# Mutating a minibinder against a Paenibacillus helix-turn-helix protein

The target is a helix-turn-helix domain-containing protein from Paenibacillus.

Target sequence: MQTDIGQPELQSLLLLMYRNFPDVVNIDQLCVMLGNISTKTAYKLLQAERIQHFKIGRIYKIPKIYIIEYLATVINGTSPSSFHTLPH

Starting binder, the first baseline: SNLSPEEKLERIELLIRILIGIDEFMVKAAKEGEFSRRHVRIAKRVLRLIRRQRKKLGASEKTLRWARRRDRRMIRLALRLVEESKKAKALAQ

In silico complex, binder last:
Amino acid sequence: MQTDIGQPELQSLLLLMYRNFPDVVNIDQLCVMLGNISTKTAYKLLQAERIQHFKIGRIYKIPKIYIIEYLATVINGTSPSSFHTLPH
Amino acid sequence: SNLSPEEKLERIELLIRILIGIDEFMVKAAKEGEFSRRHVRIAKRVLRLIRRQRKKLGASEKTLRWARRRDRRMIRLALRLVEESKKAKALAQ
Repeated sequence: MQTDIGQPELQSLLLLMYRNFPDVVNIDQLCVMLGNISTKTAYKLLQAERIQHFKIGRIYKIPKIYIIEYLATVINGTSPSSFHTLPH
Repeated sequence: SNLSPEEKLERIELLIRILIGIDEFMVKAAKEGEFSRRHVRIAKRVLRLIRRQRKKLGASEKTLRWARRRDRRMIRLALRLVEESKKAKALAQ
């Protein structure tokens, strides 16, 4: 029944894990947050719209909350609430 | 979802990186006095969810048995880190 991006406890753990990152991160910080992935992999995720973000010029800016939502989706195997279509 | 074999492997790699991140978080949070038994319970649930996802992504039963053993070792470490966190919190006061 729940349409949350993850259970509240999952989000609280992830927020605590990343408490020392700013609310909006750059590409290099995103790489670290995702377990030291390459910038190539990070760009693929952003370009595929797997993680919500915005750009200022050519610079990616990624809100931490959207990174948390993505991680919760991967852990749960469910879509974020933004992908929940009207059932019917 | 309809993931290609390559996409499934990428998801598995990310899940493993998340496991490593949880290990690092637990040690860091314990040193700062911010790790508790509640966090251990949450971590256990997260570890179980990750095993479920790896199974759905095609991990073998052998791999999942190794993952369960690893996860049990990680939870034993987490319980010791709760005690270290209590010491760190006391020192910060």

All structures and binding effects here are computed predictions that only experiments could confirm.

Trial 1. Problem: Following I42->V, how does the binder compare with the baseline? Solution: It is predicted to bind comparably. On the binder's second helix, valine rests against target E9 and L13 just as isoleucine does, so the extra carbon seems dispensable. The baseline keeps I42.

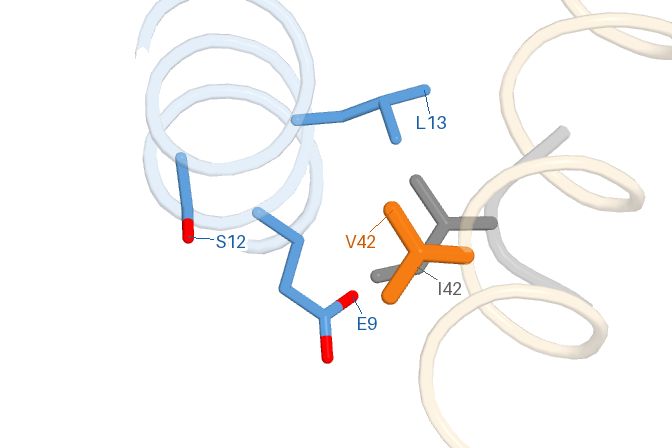
I42->V beside target E9, S12 and L13, with the old side chain gray, the new one orange and target residues blue. These views use one predicted model apiece and draw its polar contacts as dashes; the text counts only contacts that most of the models share.

Trial 2. Problem: Is E34->D + I42->H an improvement or a regression? Solution: A predicted regression, so both are dropped. In the baseline, binder loop residue E34 forms a salt bridge with target R19, and I42 meets target E9 and L13. A shorter acid or a polar ring might disturb these contacts, but the variant's placement is too uncertain to tell.

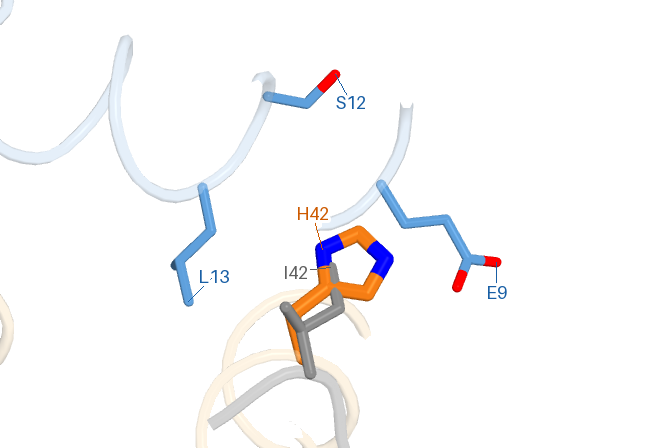
I42->H with target E9, S12 and L13.

Trial 3. Problem: Would R11->T + L49->A tighten or loosen the grip on the target? Solution: Tighten it greatly, the predictions say. On the first helix, threonine removes a positive charge near target R50 and only grazes target V74. On the second, alanine trades leucine's packing against target I75 for a backbone hydrogen bond to target D4. Binder Q53 shifts its hydrogen bond from the backbone of target N76 to that of V74. Less repulsion, less bulk or both could explain the gain, and the pair enters the baseline.

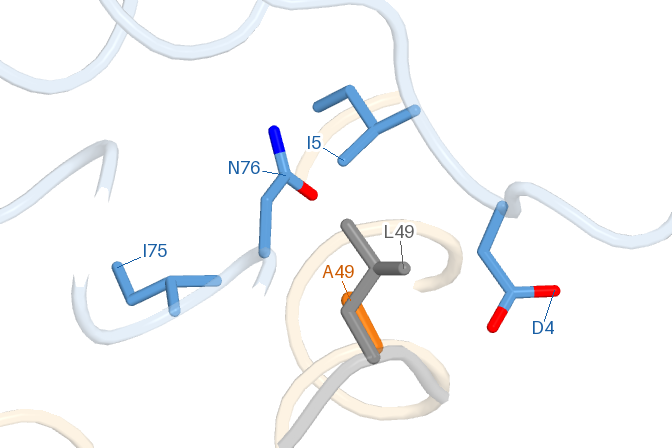
L49->A with target D4, I5, I75 and N76.

Trial 4. Problem: Say A49->E goes into the binder: gain, loss or no real change? Solution: A large loss in predicted binding. Alanine's backbone hydrogen bond to target D4 disappears, as does binder Q53's bond to target V74. Glutamate merely brushes target T3, D4, I75 and N76, and its charge probably sits badly between an acid and a hydrophobic side chain. A49 stays.

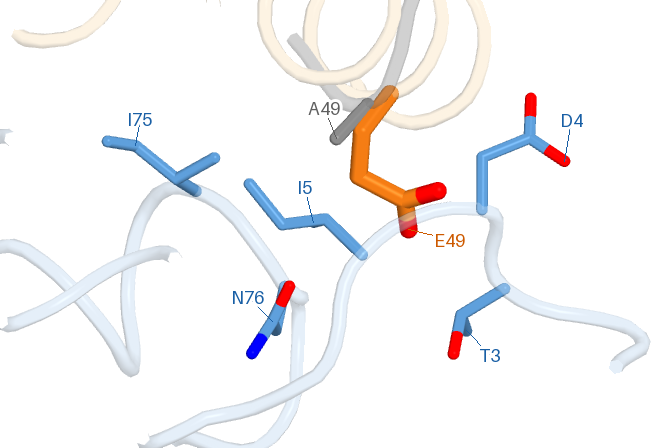
A49->E with target T3, D4, I5, I75 and N76.

Trial 5. Problem: Does binding survive I50->V intact? Solution: No, it is predicted to weaken. Isoleucine on the second helix presses against target I75, which valine hardly reaches, and binder Q53 loses its hydrogen bond to target V74. The extra carbon appears to provide useful reach here, so I50 stays.

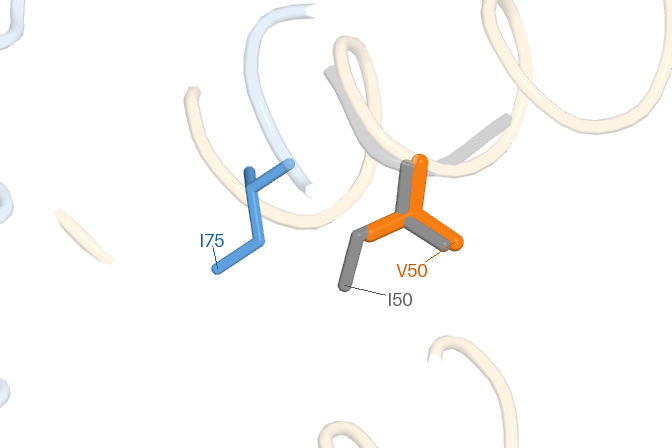
I50->V with target I75.

Trial 6. Problem: Should I18->M + F25->L go into the affinity-maturation round? Solution: No; the pair is predicted to undermine binding. Both sit on the first helix. Methionine keeps contact with target L71 but exchanges target I75 for M17, while leucine retains phenylalanine's target partners L13, L16 and M17. Binder I22 also loses target M17, and binder Q53 its bond to target V74. Rearranged hydrophobic packing may be responsible, though neither mutation can be singled out.

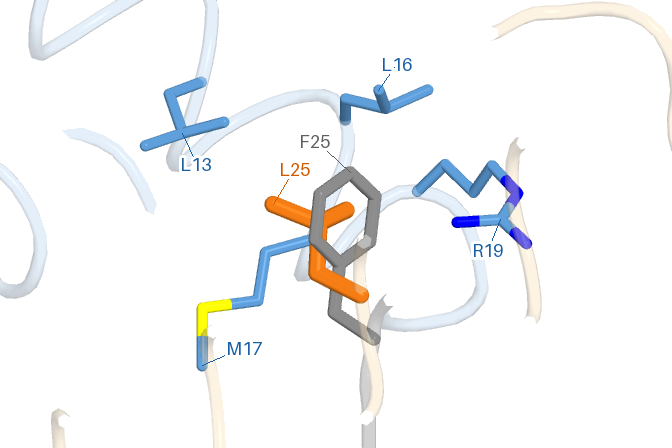
F25->L with target L13, L16, M17 and R19.

Trial 7. Problem: Following A49->V + R52->K, how does binding compare with the baseline? Solution: It is predicted to be better, and both mutations are carried forward. Valine replaces the backbone hydrogen bond to target D4 with packing against target I5 and I75. One turn along, lysine gives up arginine's salt bridge to target D4 and hydrogen bond to target Q2, which it now only skims. Binder F35 settles onto target L13 and L16, and binder Q53's hydrogen bond returns to target N76. The added hydrophobic contact plausibly outweighs the polar losses.

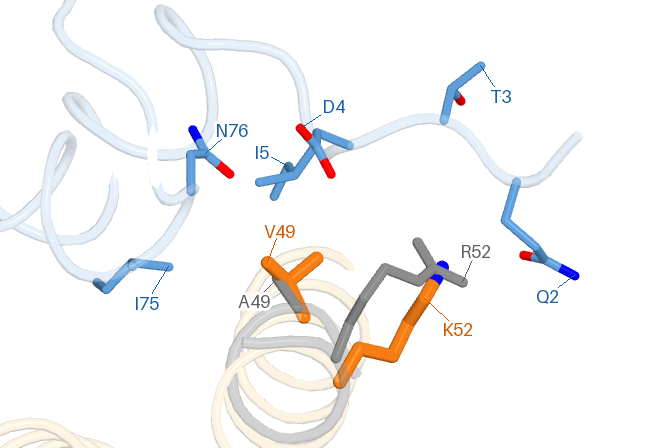
A49->V + R52->K with target Q2, D4, I5 and I75 among the neighbors.

Trial 8. Problem: Is E32->K + V46->T a step forward or back? Solution: Neither; its computed binding is on par. Lysine on the first helix abandons the salt bridge to target R19. Threonine on the second keeps target L10 and I75 but lets go of I5 and L13. The contacts do not explain why this costs so little. The baseline is unchanged.

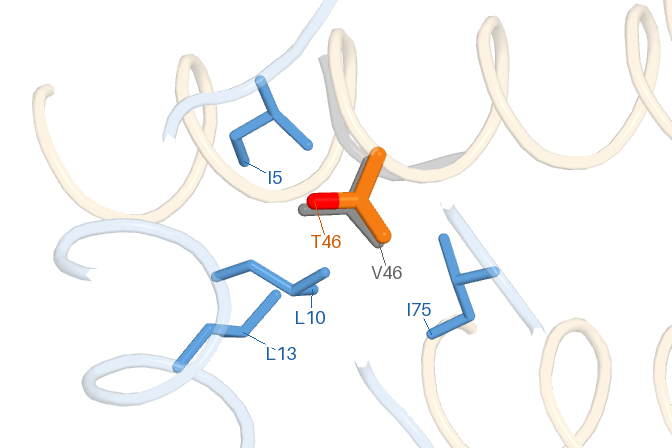
V46->T with target I5, L10, L13 and I75.

Trial 9. Problem: Would I18->M alone tighten or loosen the grip? Solution: Loosen it sharply, by prediction. Isoleucine lies against target L71 and I75, whereas the variant cannot be placed reliably. A branched, less flexible side chain may fit this hydrophobic patch better than methionine does. I18 stays.

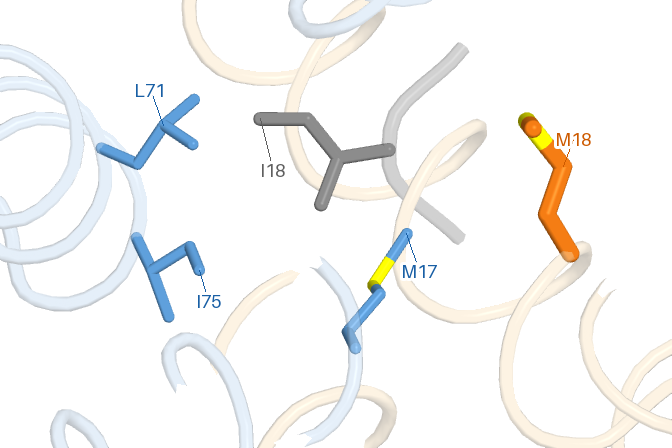
I18->M, laid onto the earlier design's pose, with target M17, L71 and I75.

Trial 10. Problem: With E34->D + A43->M built in, is there a gain, a loss or no real change? Solution: A large predicted loss, so neither is kept. The shorter acid loses the salt bridge to target R19 and only brushes target L16. On the second helix, alanine touches target L13, but methionine finds no lasting partner. Binder F35 also leaves target L13 and L16, and binder V46 leaves target L10. Either mutation could be responsible.

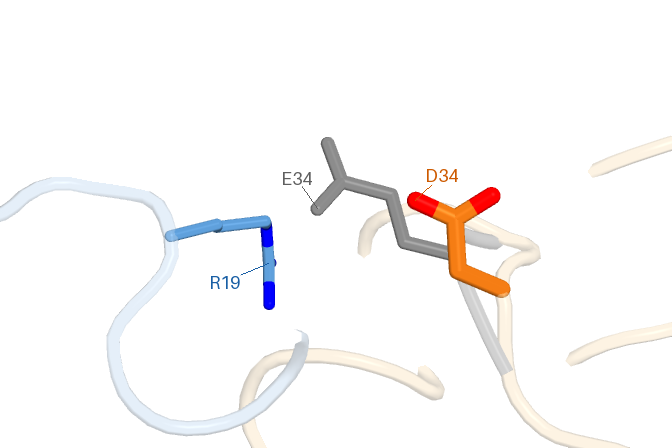
E34->D with target R19.

Trial 11. Problem: Does binding come through E7->R + F25->Y intact? Solution: No, it is expected to weaken greatly, and both are discarded. In the baseline's first helix, E7 has no steady target partner, while F25 lies on target L16 and M17. Tyrosine's hydroxyl might be costly to bury there, but the variant has no dependable modelled position, and the charge reversal could also matter.

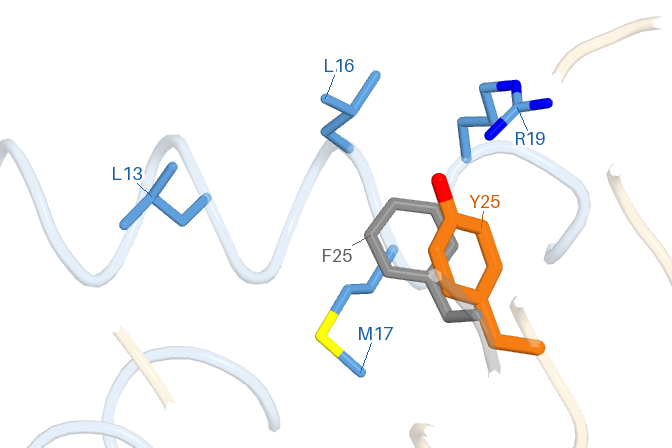
F25->Y with target L13, L16, M17 and R19.

Trial 12. Problem: Does I22->L + I50->T belong in an affinity-maturation round? Solution: No; predicted binding falls steeply. On the first helix, leucine reduces isoleucine's packing against target M17 to glancing contact with L13 and M17. Threonine still meets target I75, but brings a hydroxyl to a hydrophobic neighbor. Binder F35 and V46 shed the same contacts as in trial 10. Altered shape, added polarity or both may be at fault.

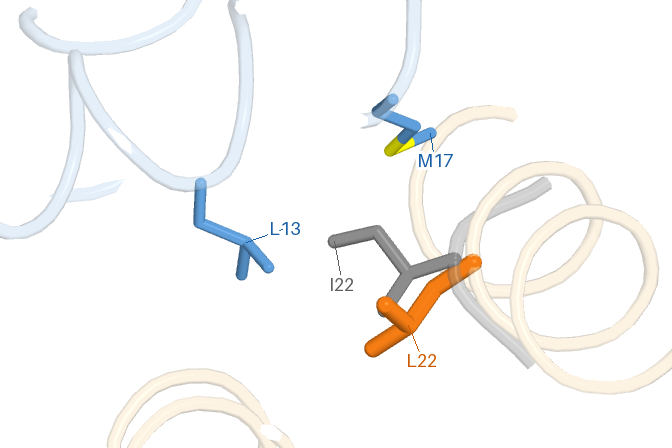
I22->L with target L13 and M17.

Trial 13. Problem: After A43->I, how does the binder measure up to the baseline? Solution: Its predicted binding is comparable, and A43 stays. Isoleucine makes only slight contact with alanine's partner, target L13, while binder V49 picks up target D4. The same binder F35 and V46 contacts vanish again, suggesting that their loss alone does not explain trials 10 and 12.

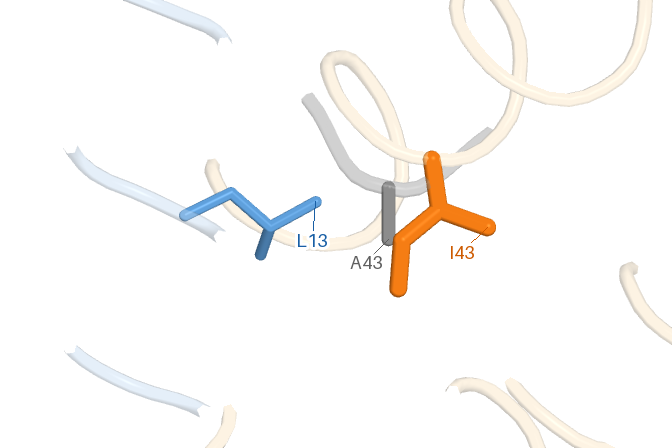
A43->I with target L13.

Trial 14. Problem: Is R45->I an improvement or a regression? Solution: A large predicted regression. This second-helix position swaps a salt bridge to target E9 for packing against target I5. Binder I42 also loses target E9, and binder F35 loses target L13 and L16. The charge pair seems worth more than the new hydrophobic contact, so R45 stays.

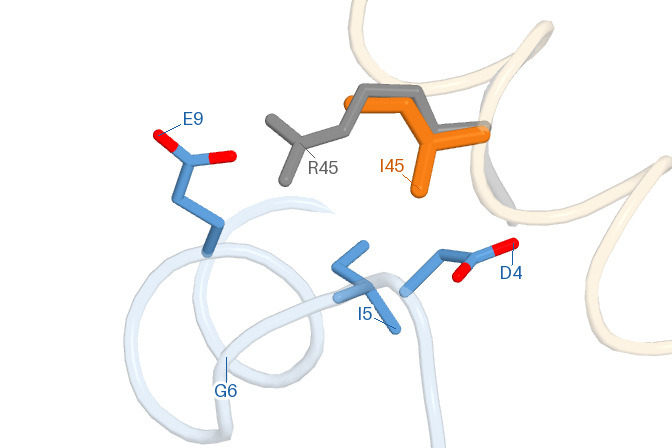
R45->I with target D4, I5, G6 and E9.

Trial 15. Problem: Would I12->A tighten or loosen the binder's hold? Solution: It is predicted to tighten it, and joins the baseline. Neither side chain at this first-helix position keeps contact with the target. Elsewhere, binder L14 and I18 gain target L34, and binder V49 gains target D4. Meanwhile, binder L14 loses target V74, and binder I18 and V46 lose target I75. The effect looks indirect, perhaps a change in how the helix sits.

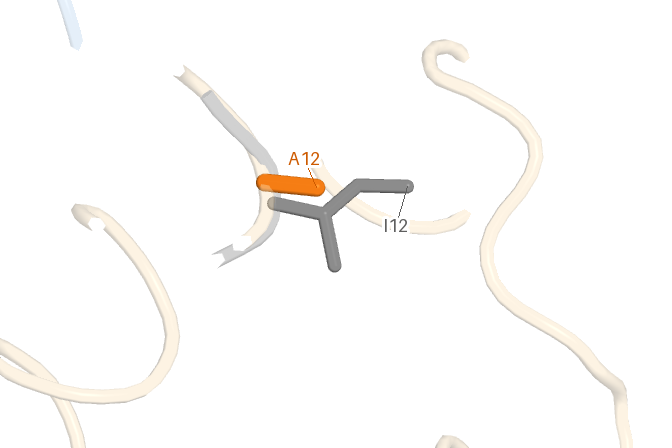
I12->A, with no target residue close enough to draw.

Trial 16. Problem: Say L15->A + I18->L goes in: gain, loss or no real change? Solution: A large loss in computed binding, so neither is adopted. On the first helix, L15 covers target V74 and I75, whereas alanine scarcely reaches I75. Leucine at position 18 keeps target L71 but trades target L34 for I75. Binder V49 and K52 both lose target D4, with which K52 forms a salt bridge in this baseline. Lost hydrophobic bulk and changed branching are both plausible causes.

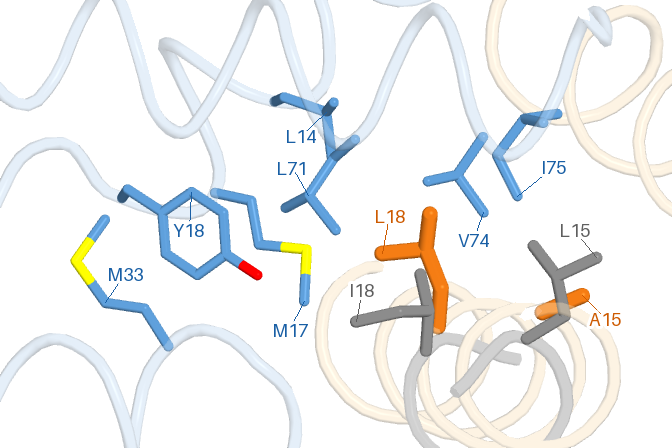
L15->A + I18->L with target M17, L71, V74 and I75 among the neighbors.

The best design comes from trial 15. It carries R11->T + I12->A + L49->V + R52->K and is predicted to bind far better than the start, with a confidently modelled interface.

Final sequence: SNLSPEEKLETAELLIRILIGIDEFMVKAAKEGEFSRRHVRIAKRVLRVIRKQRKKLGASEKTLRWARRRDRRMIRLALRLVEESKKAKALAQ

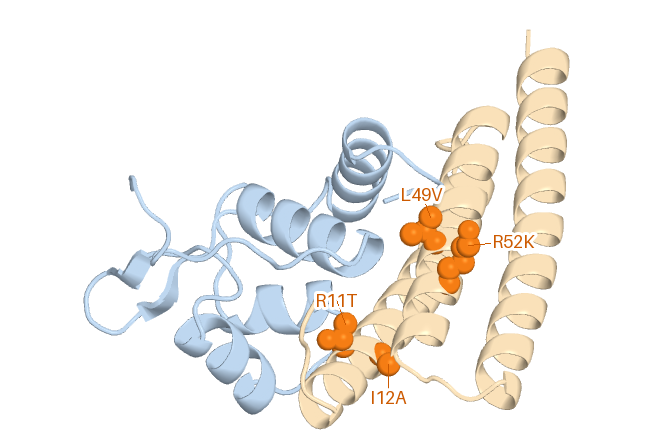
The whole final complex, with the target pale blue, the binder pale orange and side chains that differ from the start as orange spheres.

So what does this target want? The predictions favor closely fitted hydrophobic side chains on two helices. On the first, binder L14, L15 and I18 cover target L34, Y70, L71, V74 and I75, while binder I22 and F25 cover target L16 and M17. On the second, binder I42, V46, V49 and I50 meet target I5, L10, L13 and I75. Single mutations support isoleucine at binder positions 18 and 50, whereas 42 tolerates valine and 43 isoleucine. Away from the interface, alanine is favored at binder position 12.

Around this core, the predictions favor complementary charges, most clearly binder R45 against target E9. Binder E10 and K52 pair with target K44 and D4, and binder R17 hydrogen-bonds to the backbone of target G35 and N36. The bridge from binder E32 to target R19 seems optional. A neutral residue at binder position 11 and a compact hydrophobic one at 49 also look favorable, though both gains come from paired mutations. The clearest things to avoid in the binder are glutamate at 49, methionine at 18, a shorter side chain at 50 and trading the charge at 45 for hydrophobic contact.